Target, a SLAP domain-containing protein from Bacillaceae (possibly a single domain of it): MEKIKIKPAKAHEQQIENEEVLKEIEDVQLYFDQNNLPLKDHSINYVVLRGLYEPIDKTMMLVGVFVNNSHSTITALQGSMQISLRENSEVTFPKMDFKFPPEFLGELHHNEGFIVHVKVPTQGLESEKRVYQTTELLGKIEDIQIIKVDNN

Starting binder, a 68-residue minibinder: MKSYFAYFFFFPFFSGNNSKKSKIMRKLLYILHKIFEFFVKKLENEEEKEKLFKIYLKLSDIIFKLFK

In silico complex, binder last:
């Protein structure tokens, strides 16, 4: 029952003046408030919310949230992620590296999360544009490294 | 190995917003993203990719500001 505060990364701070950006942050905040997500303590969590498949270029746009549950304030985050479909193991996504340096992330406190949209190549999806829901997607992160503010 | 940059998009599917303004803005953001992808794939140096990403963020900020 600790609440997660959804906020923009530092790189996205000026975008919140836009109504659509603010609305998305508010709707993701509401989602976290209304759902008891199984977040691991003492870790960085990644929650995949939606995927929009575009057949023209065979990519999926993912909406997800990185959540800092580490009990420390962080200013940098990097690692690898792997996306998959829960019901179709023949569909593949490449393993992806990600890096959020201090000028992008700013300071992310314990129990804060930021929204990330990422476009991912796919293989094995064929026919039609569609939206994949949270229940259809699986996101795994590994090799996580962080930089904490309190270690000068 | 590729580093993927985080991009901030509107997903009308999550929020349900289908206004004409929102649709136009998303189309512009999508086009900007495709242009970014086209050029970033041609770069081999991480520093050059980071510079291009910073330009993308600036242009993205301009689009969001235009559609306040």
């Amino acid at each position: 029952m600790e609440k997660i505060k959804i906020k923009p990364a530092k790189a996205h701070e000026q975008q919140i003046e836009n109504e659509e950006v603010l609305k998305e942050i508010e709707d993701v905040q509401l989602y976290f408030d209304q759902n008891n997500l199984p977040l691991k303590d003492h870790s960085i969590n990644y929650v995949v919310l939606r995927g929009l498949y575009e057949p023209i270029d065979k990519t999926m746009m993912l909406v997800g949230v990185f959540v800092n549950n580490s009990h420390s304030t962080i200013t940098a985050l990097q690692g690898s992620m792997q996306i998959s479909l829960r019901e179709n193991s023949e569909v593949t996504f490449p393993k992806m590296d990600f890096k959020f340096p201090p000028e992008f992330l700013g300071e992310l406190h314990h129990n804060e999360g930021f929204i990330v949209h990422v476009k991912v190549p796919t293989q094995g999806l064929e026919s039609e544009k569609r939206v994949y829901q949270t229940t259809e997607l699986l996101g795994k992160i590994e090799d996580i490294q962080i930089i904490k503010v309190d270690n000068n | 190995m590729k580093s993927y940059f985080a991009y901030f998009f509107f997903f009308p599917f999550f929020s349900g917003n289908n206004s004409k303004k929102s649709k136009i803005m998303r189309k512009l953001l999508y086009i900007l993203h495709k242009i970014f992808e086209f050029f970033v794939k041609k770069l081999e140096n991480e520093e050059e990719k980071e510079k291009l990403f910073k330009i993308y963020l600036k242009l993205s900020d301009i689009i969001f500001k235009l559609f306040k």

The site spans helices and strands of the target. The binder's long, aromatic N-terminal loop runs past target M96, D97 and H117 and on toward E24, V28 and Y31. Its first helix lies beside target E20, D57 and K119, and its second meets Q15, N18 and F104.

All structures and outcomes here come from a structure prediction model rather than measurement, and real binding may differ. Each mutant is built on and compared with the reference, the best design up to that point.

## Mutant 1: S3N

S3N makes no appreciable difference to the calculation. Binder S3, near the start of the loop, only grazes target D97, whereas asparagine hydrogen-bonds to it and rests against target K95. Binder F13 also gains a backbone hydrogen bond to target E24. These additions bring no advantage, so the starting design remains the reference.

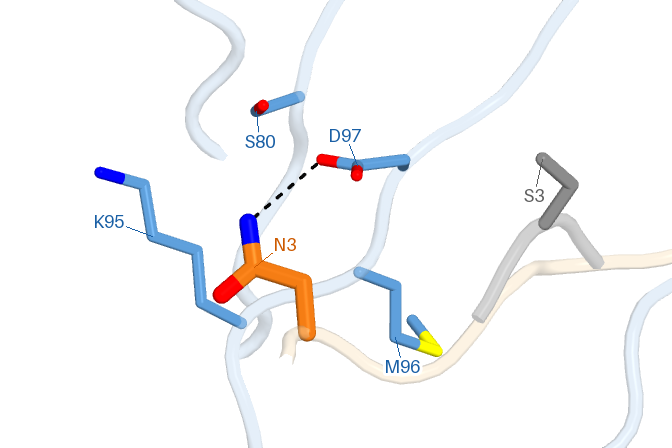
S3N beside target K95, M96 and D97, with the old side chain gray, the new one orange and target residues blue. Each close-up shows one of several predicted models, with close polar atoms joined by dashes; the text goes by what most predictions agree on, which may be fewer bonds.

## Mutant 2: F14M

With F14M, the calculation again has no preference, and the reference stays. In the binder loop, the F14 ring lies against target D27, V28, Y31, L49 and R50. Methionine keeps V28, reaches E24 and V63, and hydrogen-bonds to E24 through its backbone. Binder F13 gains a similar bond, while binder Y30 loses its bond to target D57. A flexible hydrophobic chain seems an adequate substitute in this pose.

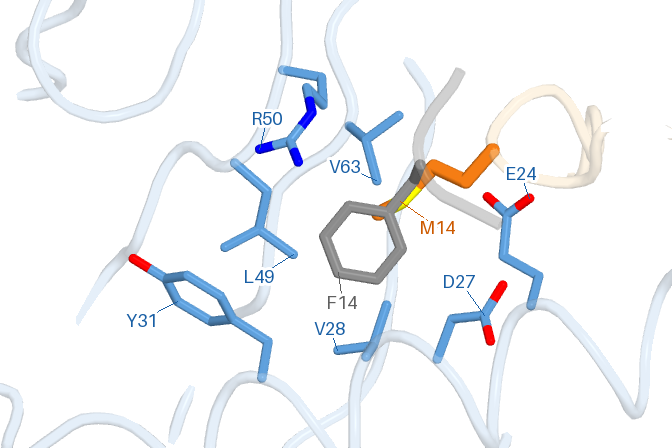
F14M among target E24, V28, Y31, L49 and R50.

## Mutant 3: F11R and F53Y

F11R with F53Y is disfavored by the calculation. Loop residue F11 covers target M61 and H117, but arginine finds no lasting partner. On the second helix, tyrosine retains little of the contact F53 has with target F104. Binder K65 gains a hydrogen bond to target Q14, and binder Y30 loses its bond to D57. Both changes weaken nonpolar contacts, and either could be responsible.

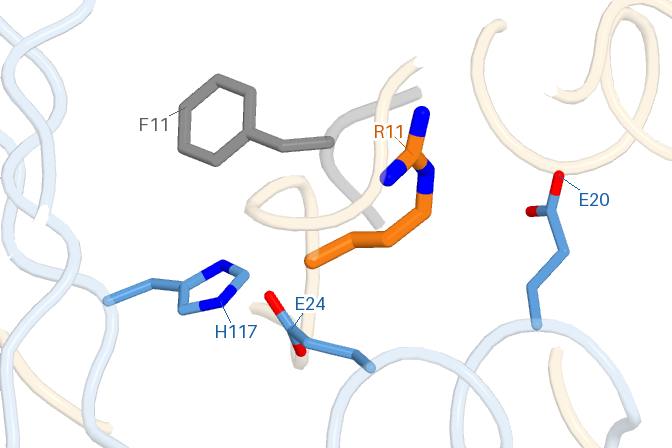
F11R with target E20, E24 and H117.

## Mutant 4: S22R and D61Y

The calculation strongly disfavors the pairing of S22R and D61Y. Binder S22, on the first helix, only brushes target E20, while D61, on the second, hydrogen-bonds to target Q15. The mutant cannot be placed reliably, so its contacts are unknown. Both new side chains are much larger, and crowding at either site is plausible.

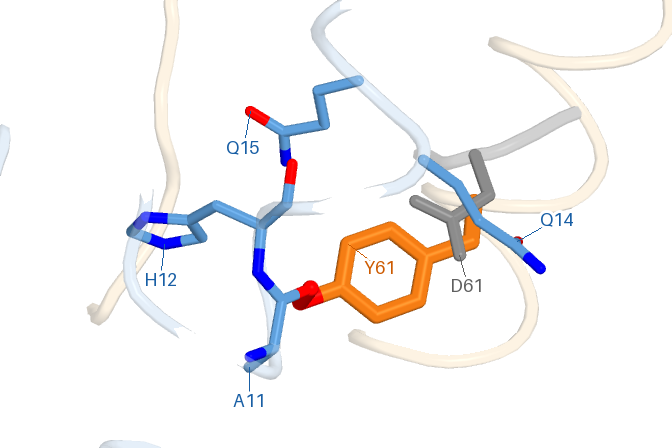
D61Y near target A11, H12, Q14 and Q15.

## Mutant 5: F11L and F14S

Together, F11L and F14S are disfavored. They remove the loop's ring on target M61 and H117 and its ring beside V28, Y31 and L49, and the model settles on no dependable arrangement. Serine offers almost no nonpolar surface, and leucine is smaller than phenylalanine. Lost coverage is a reasonable inference, though the two effects cannot be separated.

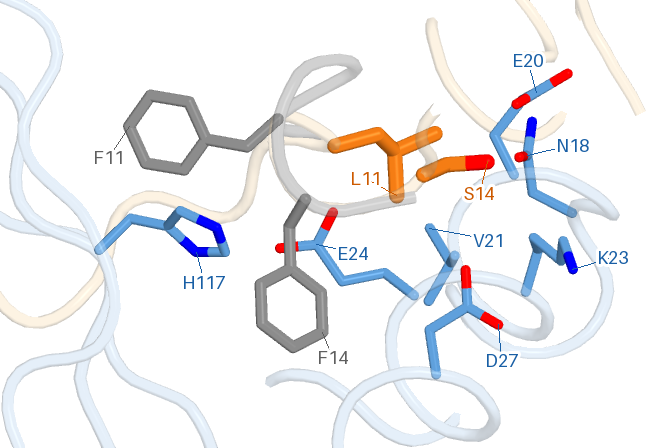
F11L and F14S with target E20, V21, E24, D27 and H117.

## Mutant 6: F8N

F8N is disfavored by the calculation. Binder F8 makes only glancing contact with target H12 and H117, yet with asparagine the binding mode becomes uncertain. The starting contacts do not explain this. A small polar residue may simply be a poor fit for this hydrophobic stretch of loop.

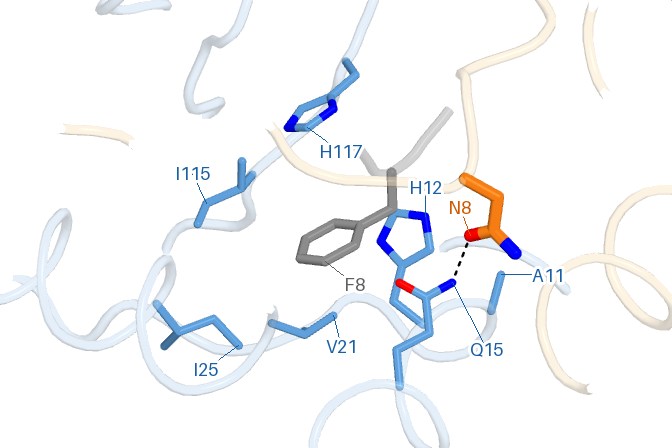
F8N near target H12, Q15, I115 and H117.

## Mutant 7: A6V and F11Y

The calculation favors A6V combined with F11Y, and this mutant becomes the reference. Binder A6 hardly reaches target V116 and H117. Valine sits against M96 and V118 and pairs its backbone with D97, which suits a branched residue that readily adopts a strand shape. Y11 keeps an aromatic ring on target M61 and H117 and adds a backbone hydrogen bond to H117.

Elsewhere, binder S3 bonds to target D97, the backbone of binder F13 bonds to E24, and binder K34 forms a salt bridge with D57. The loop appears better seated overall, but neither change can take the credit alone.

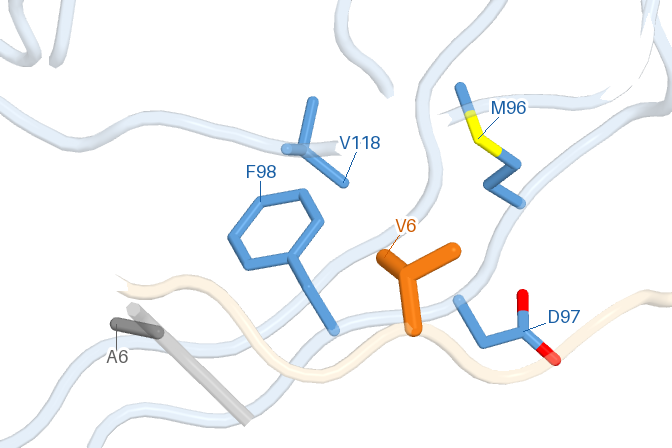
A6V against target M96, D97, F98 and V118.

## Mutant 8: F14M

On the new reference, F14M is disfavored. Binder F14 now touches target E24 and V63 as well as D27, V28, Y31, L49 and R50. Methionine gives up D27, V28 and Y31. Next door, binder F13 leaves target L62, and binder S15 loses its contact with K23 and backbone bond to E24. The same change was neutral earlier, which suggests that the broad ring matters more once the loop sits this way.

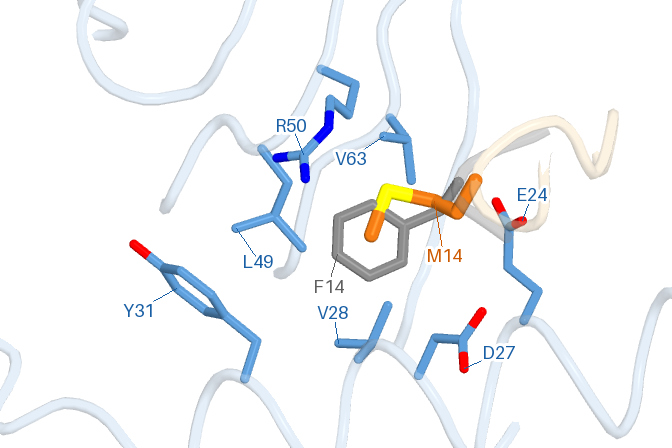
F14M with target D27, V28, Y31, L49 and V63.

## Mutant 9: S15R

S15R is strongly disfavored by the calculation. Loop residue S15 tucks against target K23, hydrogen-bonds to D27, and bonds to E24 through its backbone. Arginine might seem a match for these acidic neighbors, but it yields no trustworthy complex. The position probably calls for a short hydrogen-bonding side chain more than a complementary charge.

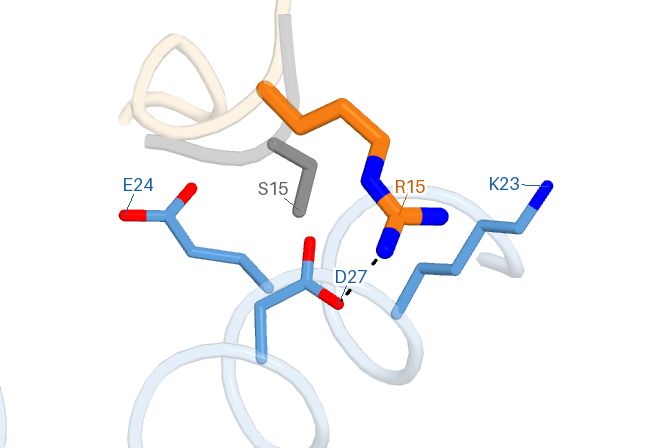
S15R beside target K23, E24 and D27.

## Mutant 10: S3N and F9Y

When S3N is joined by F9Y, the calculation strongly disfavors the result. In the reference, binder S3 bonds to target D97, while F9 contacts M61, H117 and V118 and pairs its backbone with H117. The mutant's placement is too uncertain to read. The earlier neutrality of S3N points toward F9Y, although that comparison used a different reference.

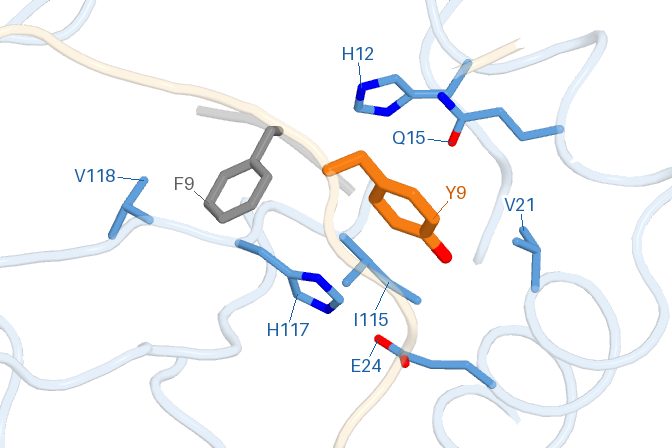
F9Y near target H12, I115, H117 and V118.

## Mutant 11: F5W and F14L

F5W plus F14L is strongly disfavored, and the model finds no convincing way to dock the mutant. Binder F5 lies along target D97, F98 and K99, where tryptophan would need more room. Leucine at 14 would cover less of the patch around target V28, Y31 and L49. That fits the result for methionine on this reference, but the tryptophan may contribute too.

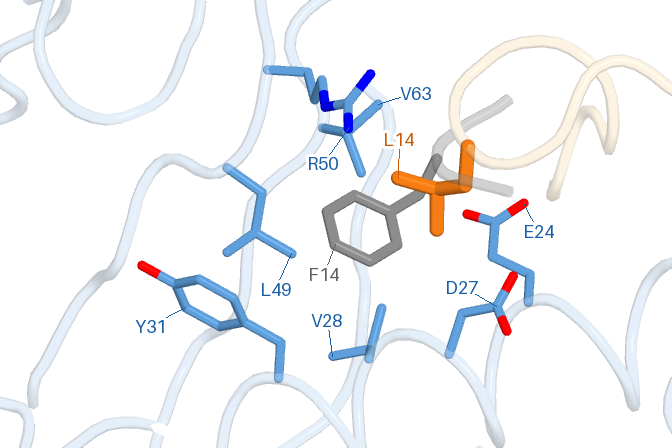
F14L among target V28, Y31, L49, R50 and V63.

## Mutant 12: S3N and Y4E

S3N with Y4E is favored by the calculation, and both changes carry forward. N3 keeps the hydrogen bond to target D97 and adds contact with K95 and M96. E4 gives up the tyrosine's contacts with target P94, M96 and P121 and its backbone pairing with K95, but stays paired with D97.

The ring at 4 is therefore dispensable in this setting. Glutamate might suit the nearby target K95, though no salt bridge appears. Neither change is tested alone on this reference, so the gain belongs to the pair.

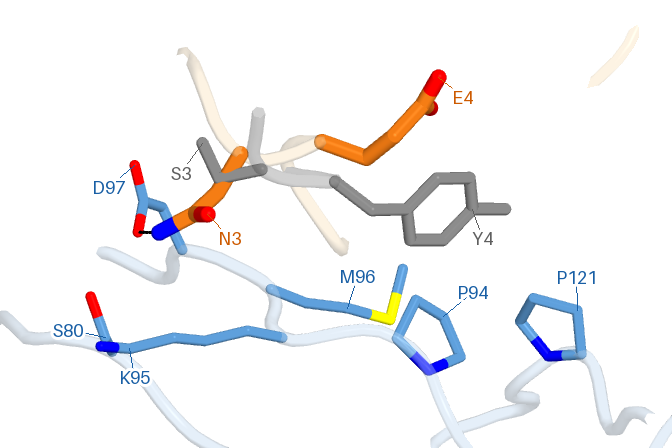
S3N and Y4E beside target P94, K95, M96, D97 and P121.

## Mutant 13: F9Y

Taken alone, F9Y is strongly disfavored. Tyrosine keeps the backbone pairing with target H117 and the contact with M61, but no longer lies against H117, V118 or K119. Binder Y30 also leaves M61, and binder K34 comes close to target K119, a like charge. The added hydroxyl may be hard to accommodate here, unsettling the first helix as well as the loop.

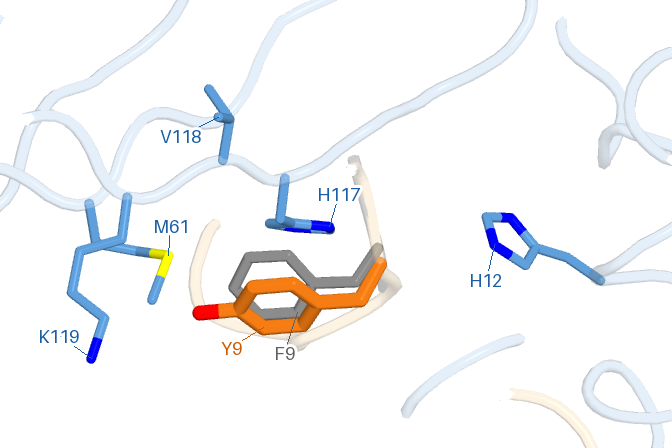
F9Y with target M61, H117, V118 and K119.

## Mutant 14: F9Y and S15R

The calculation strongly disfavors F9Y and S15R in combination, and gives no reliable geometry. The changes affect the loop where it meets target H117 and where it hydrogen-bonds to K23, E24 and D27. Each is strongly disfavored singly, and there is no sign that one compensates for the other.

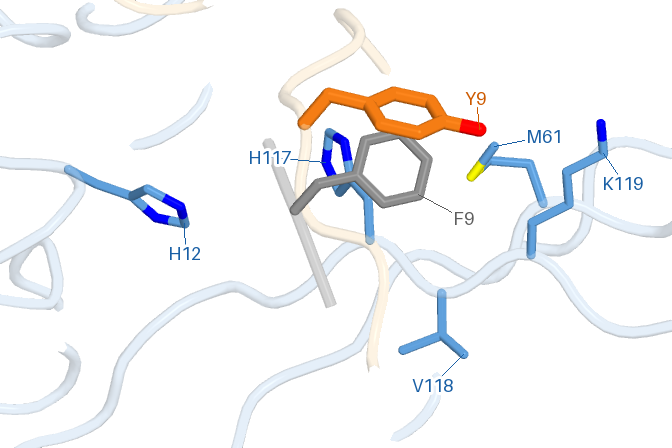
F9Y near target H12, M61, H117 and K119.

## Mutant 15: D61L

D61L is disfavored. On the second helix, leucine rests against target Q14 and Q15 but cannot make the aspartate's hydrogen bond to Q15. Binder Y30 also loses contact with target K119. This glutamine-rich surface seems to prefer a small polar partner, which is consistent with the earlier mutant carrying D61Y.

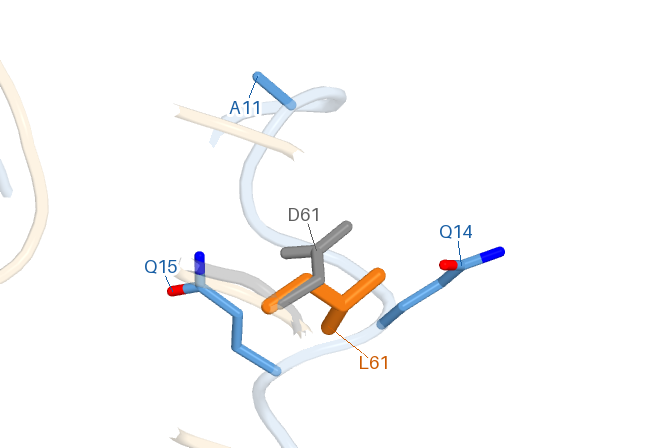
D61L beside target A11, Q14 and Q15.

## Mutant 16: E4K and F64Y

E4K alongside F64Y is strongly disfavored by the calculation. K4 retains the backbone pairing with target D97. On the second helix, Y64 contacts target Q15, N18 and V21 just as phenylalanine does, and keeps the backbone bond to N18. Binder P12, S15 and S22 even gain contacts, so the interface does not account for the outcome. Lysine near target K95 or a poorly accommodated hydroxyl at 64 are only possibilities.

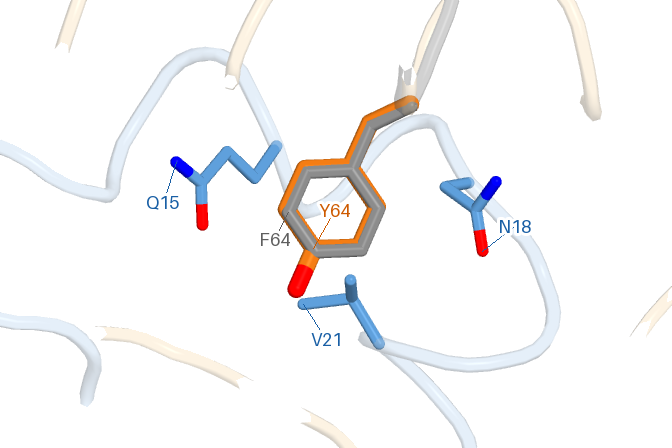
F64Y against target Q15, N18 and V21.

## Mutant 17: F8L and M25R

With F8L and M25R, the mutant is strongly disfavored and its position on the target is unresolved. By now binder F8 occupies a hydrophobic pocket formed by target F66, M81, F98, F100, V116 and V118, which leucine would probably fill less well. M25, on the first helix, lies against target E20. Arginine could in principle pair with that acid, but its own effect cannot be read from this mutant.

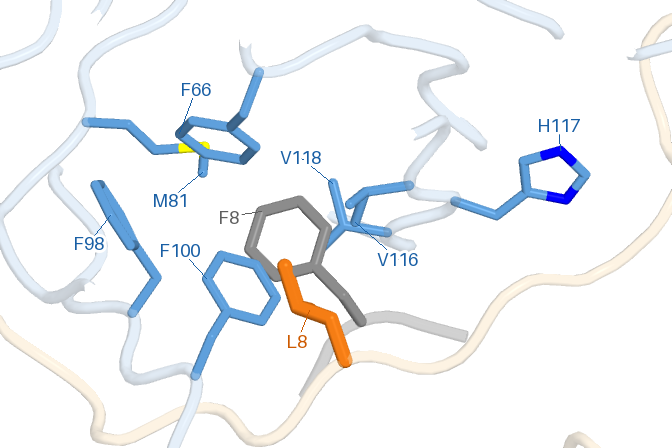
F8L among target F66, M81, F98, F100, V116 and V118.

## Mutant 18: H33V

The calculation favors H33V, making this mutant the reference. On the first helix, both histidine and valine only skim target K119. The differences lie elsewhere: binder Y30 gains a hydrogen bond to target T59, and binder S60 gains one to Q15. The smaller side chain may let the helices settle differently.

Binder F9 meanwhile loses its side-chain contacts with target M61, H117 and V118. Lost packing alone is thus unlikely to explain the earlier penalty for F9Y.

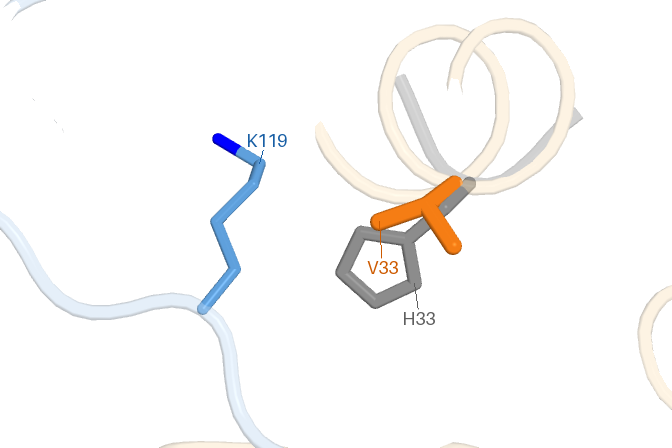
H33V beside target K119.

## Mutant 19: F10Y and S15I

F10Y together with S15I is strongly disfavored. Y10 still touches target H12, V21 and H117, trades I115 for Q15, and hydrogen-bonds to E24. I15 lies against target E20, K23 and E24 but loses serine's hydrogen bonds to K23, E24 and D27. Binder P12 pulls away from E20 and E24, and binder F13 loses its backbone bond to E24. Disruption of this polar network is a likely cause and agrees with S15R, though either change could drive it.

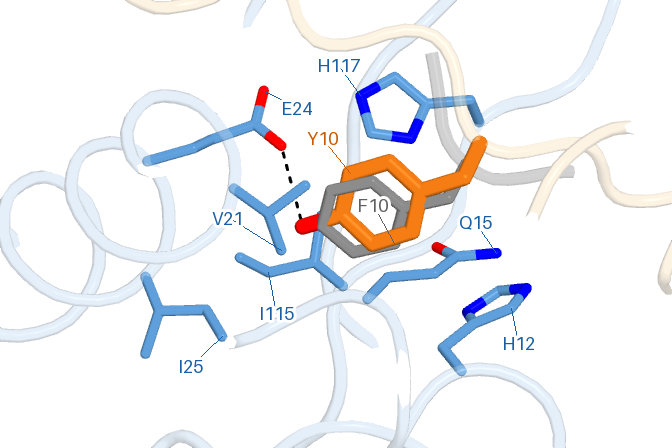
F10Y with target H12, Q15, V21, E24, I115 and H117.

## The resulting design

The best design is mutant 18, which carries S3N, Y4E, A6V, F11Y and H33V. The calculation strongly favors it over the start and models its interface with confidence.

Final sequence: MKNEFVYFFFYPFFSGNNSKKSKIMRKLLYILVKIFEFFVKKLENEEEKEKLFKIYLKLSDIIFKLFK

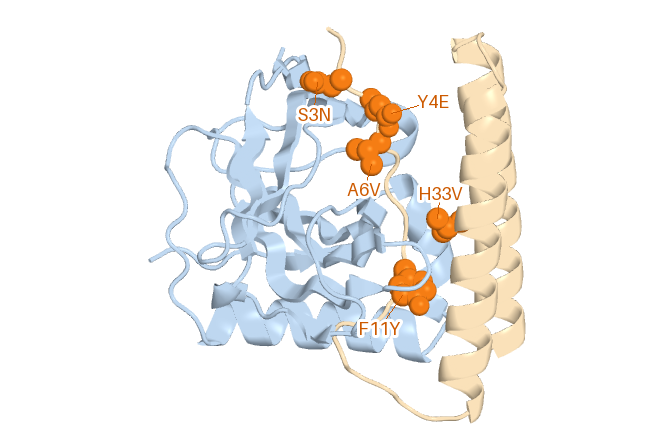
The final complex, with the target pale blue, the binder pale orange and the side chains that differ from the start as orange spheres.

## What the target wants

The predictions favor an extended binder loop whose backbone pairs with target D97, through positions 4 and 6, and with H117, through position 9. Around that pairing, the favored design has asparagine at 3, glutamate at 4 and valine at 6. Its aromatic rings cover the nonpolar patches: F8 in the pocket around target F98 and F100, F10 on V21 and I115, Y11 on M61 and H117, F13 on L52 and V63, and F14 on V28, Y31 and L49.

At the polar edges, the predictions favor short hydrogen-bonding side chains, with binder S15 at target K23, E24 and D27, and binder D61 at Q15. Valine is preferred to histidine at 33. The modelled helices also hold binder R26 against target E20, Y30 against D57 and T59, E37 against K119, and F64 against N18 and V21, though none of these is tested alone.

The clearest changes to avoid are F9Y and S15R, followed by F8N, D61L and, in the improved designs, F14M. Tyrosine at 10, 53 or 64 and the loss of the ring at 11 occur only in disfavored pairs, so they warrant caution on weaker evidence.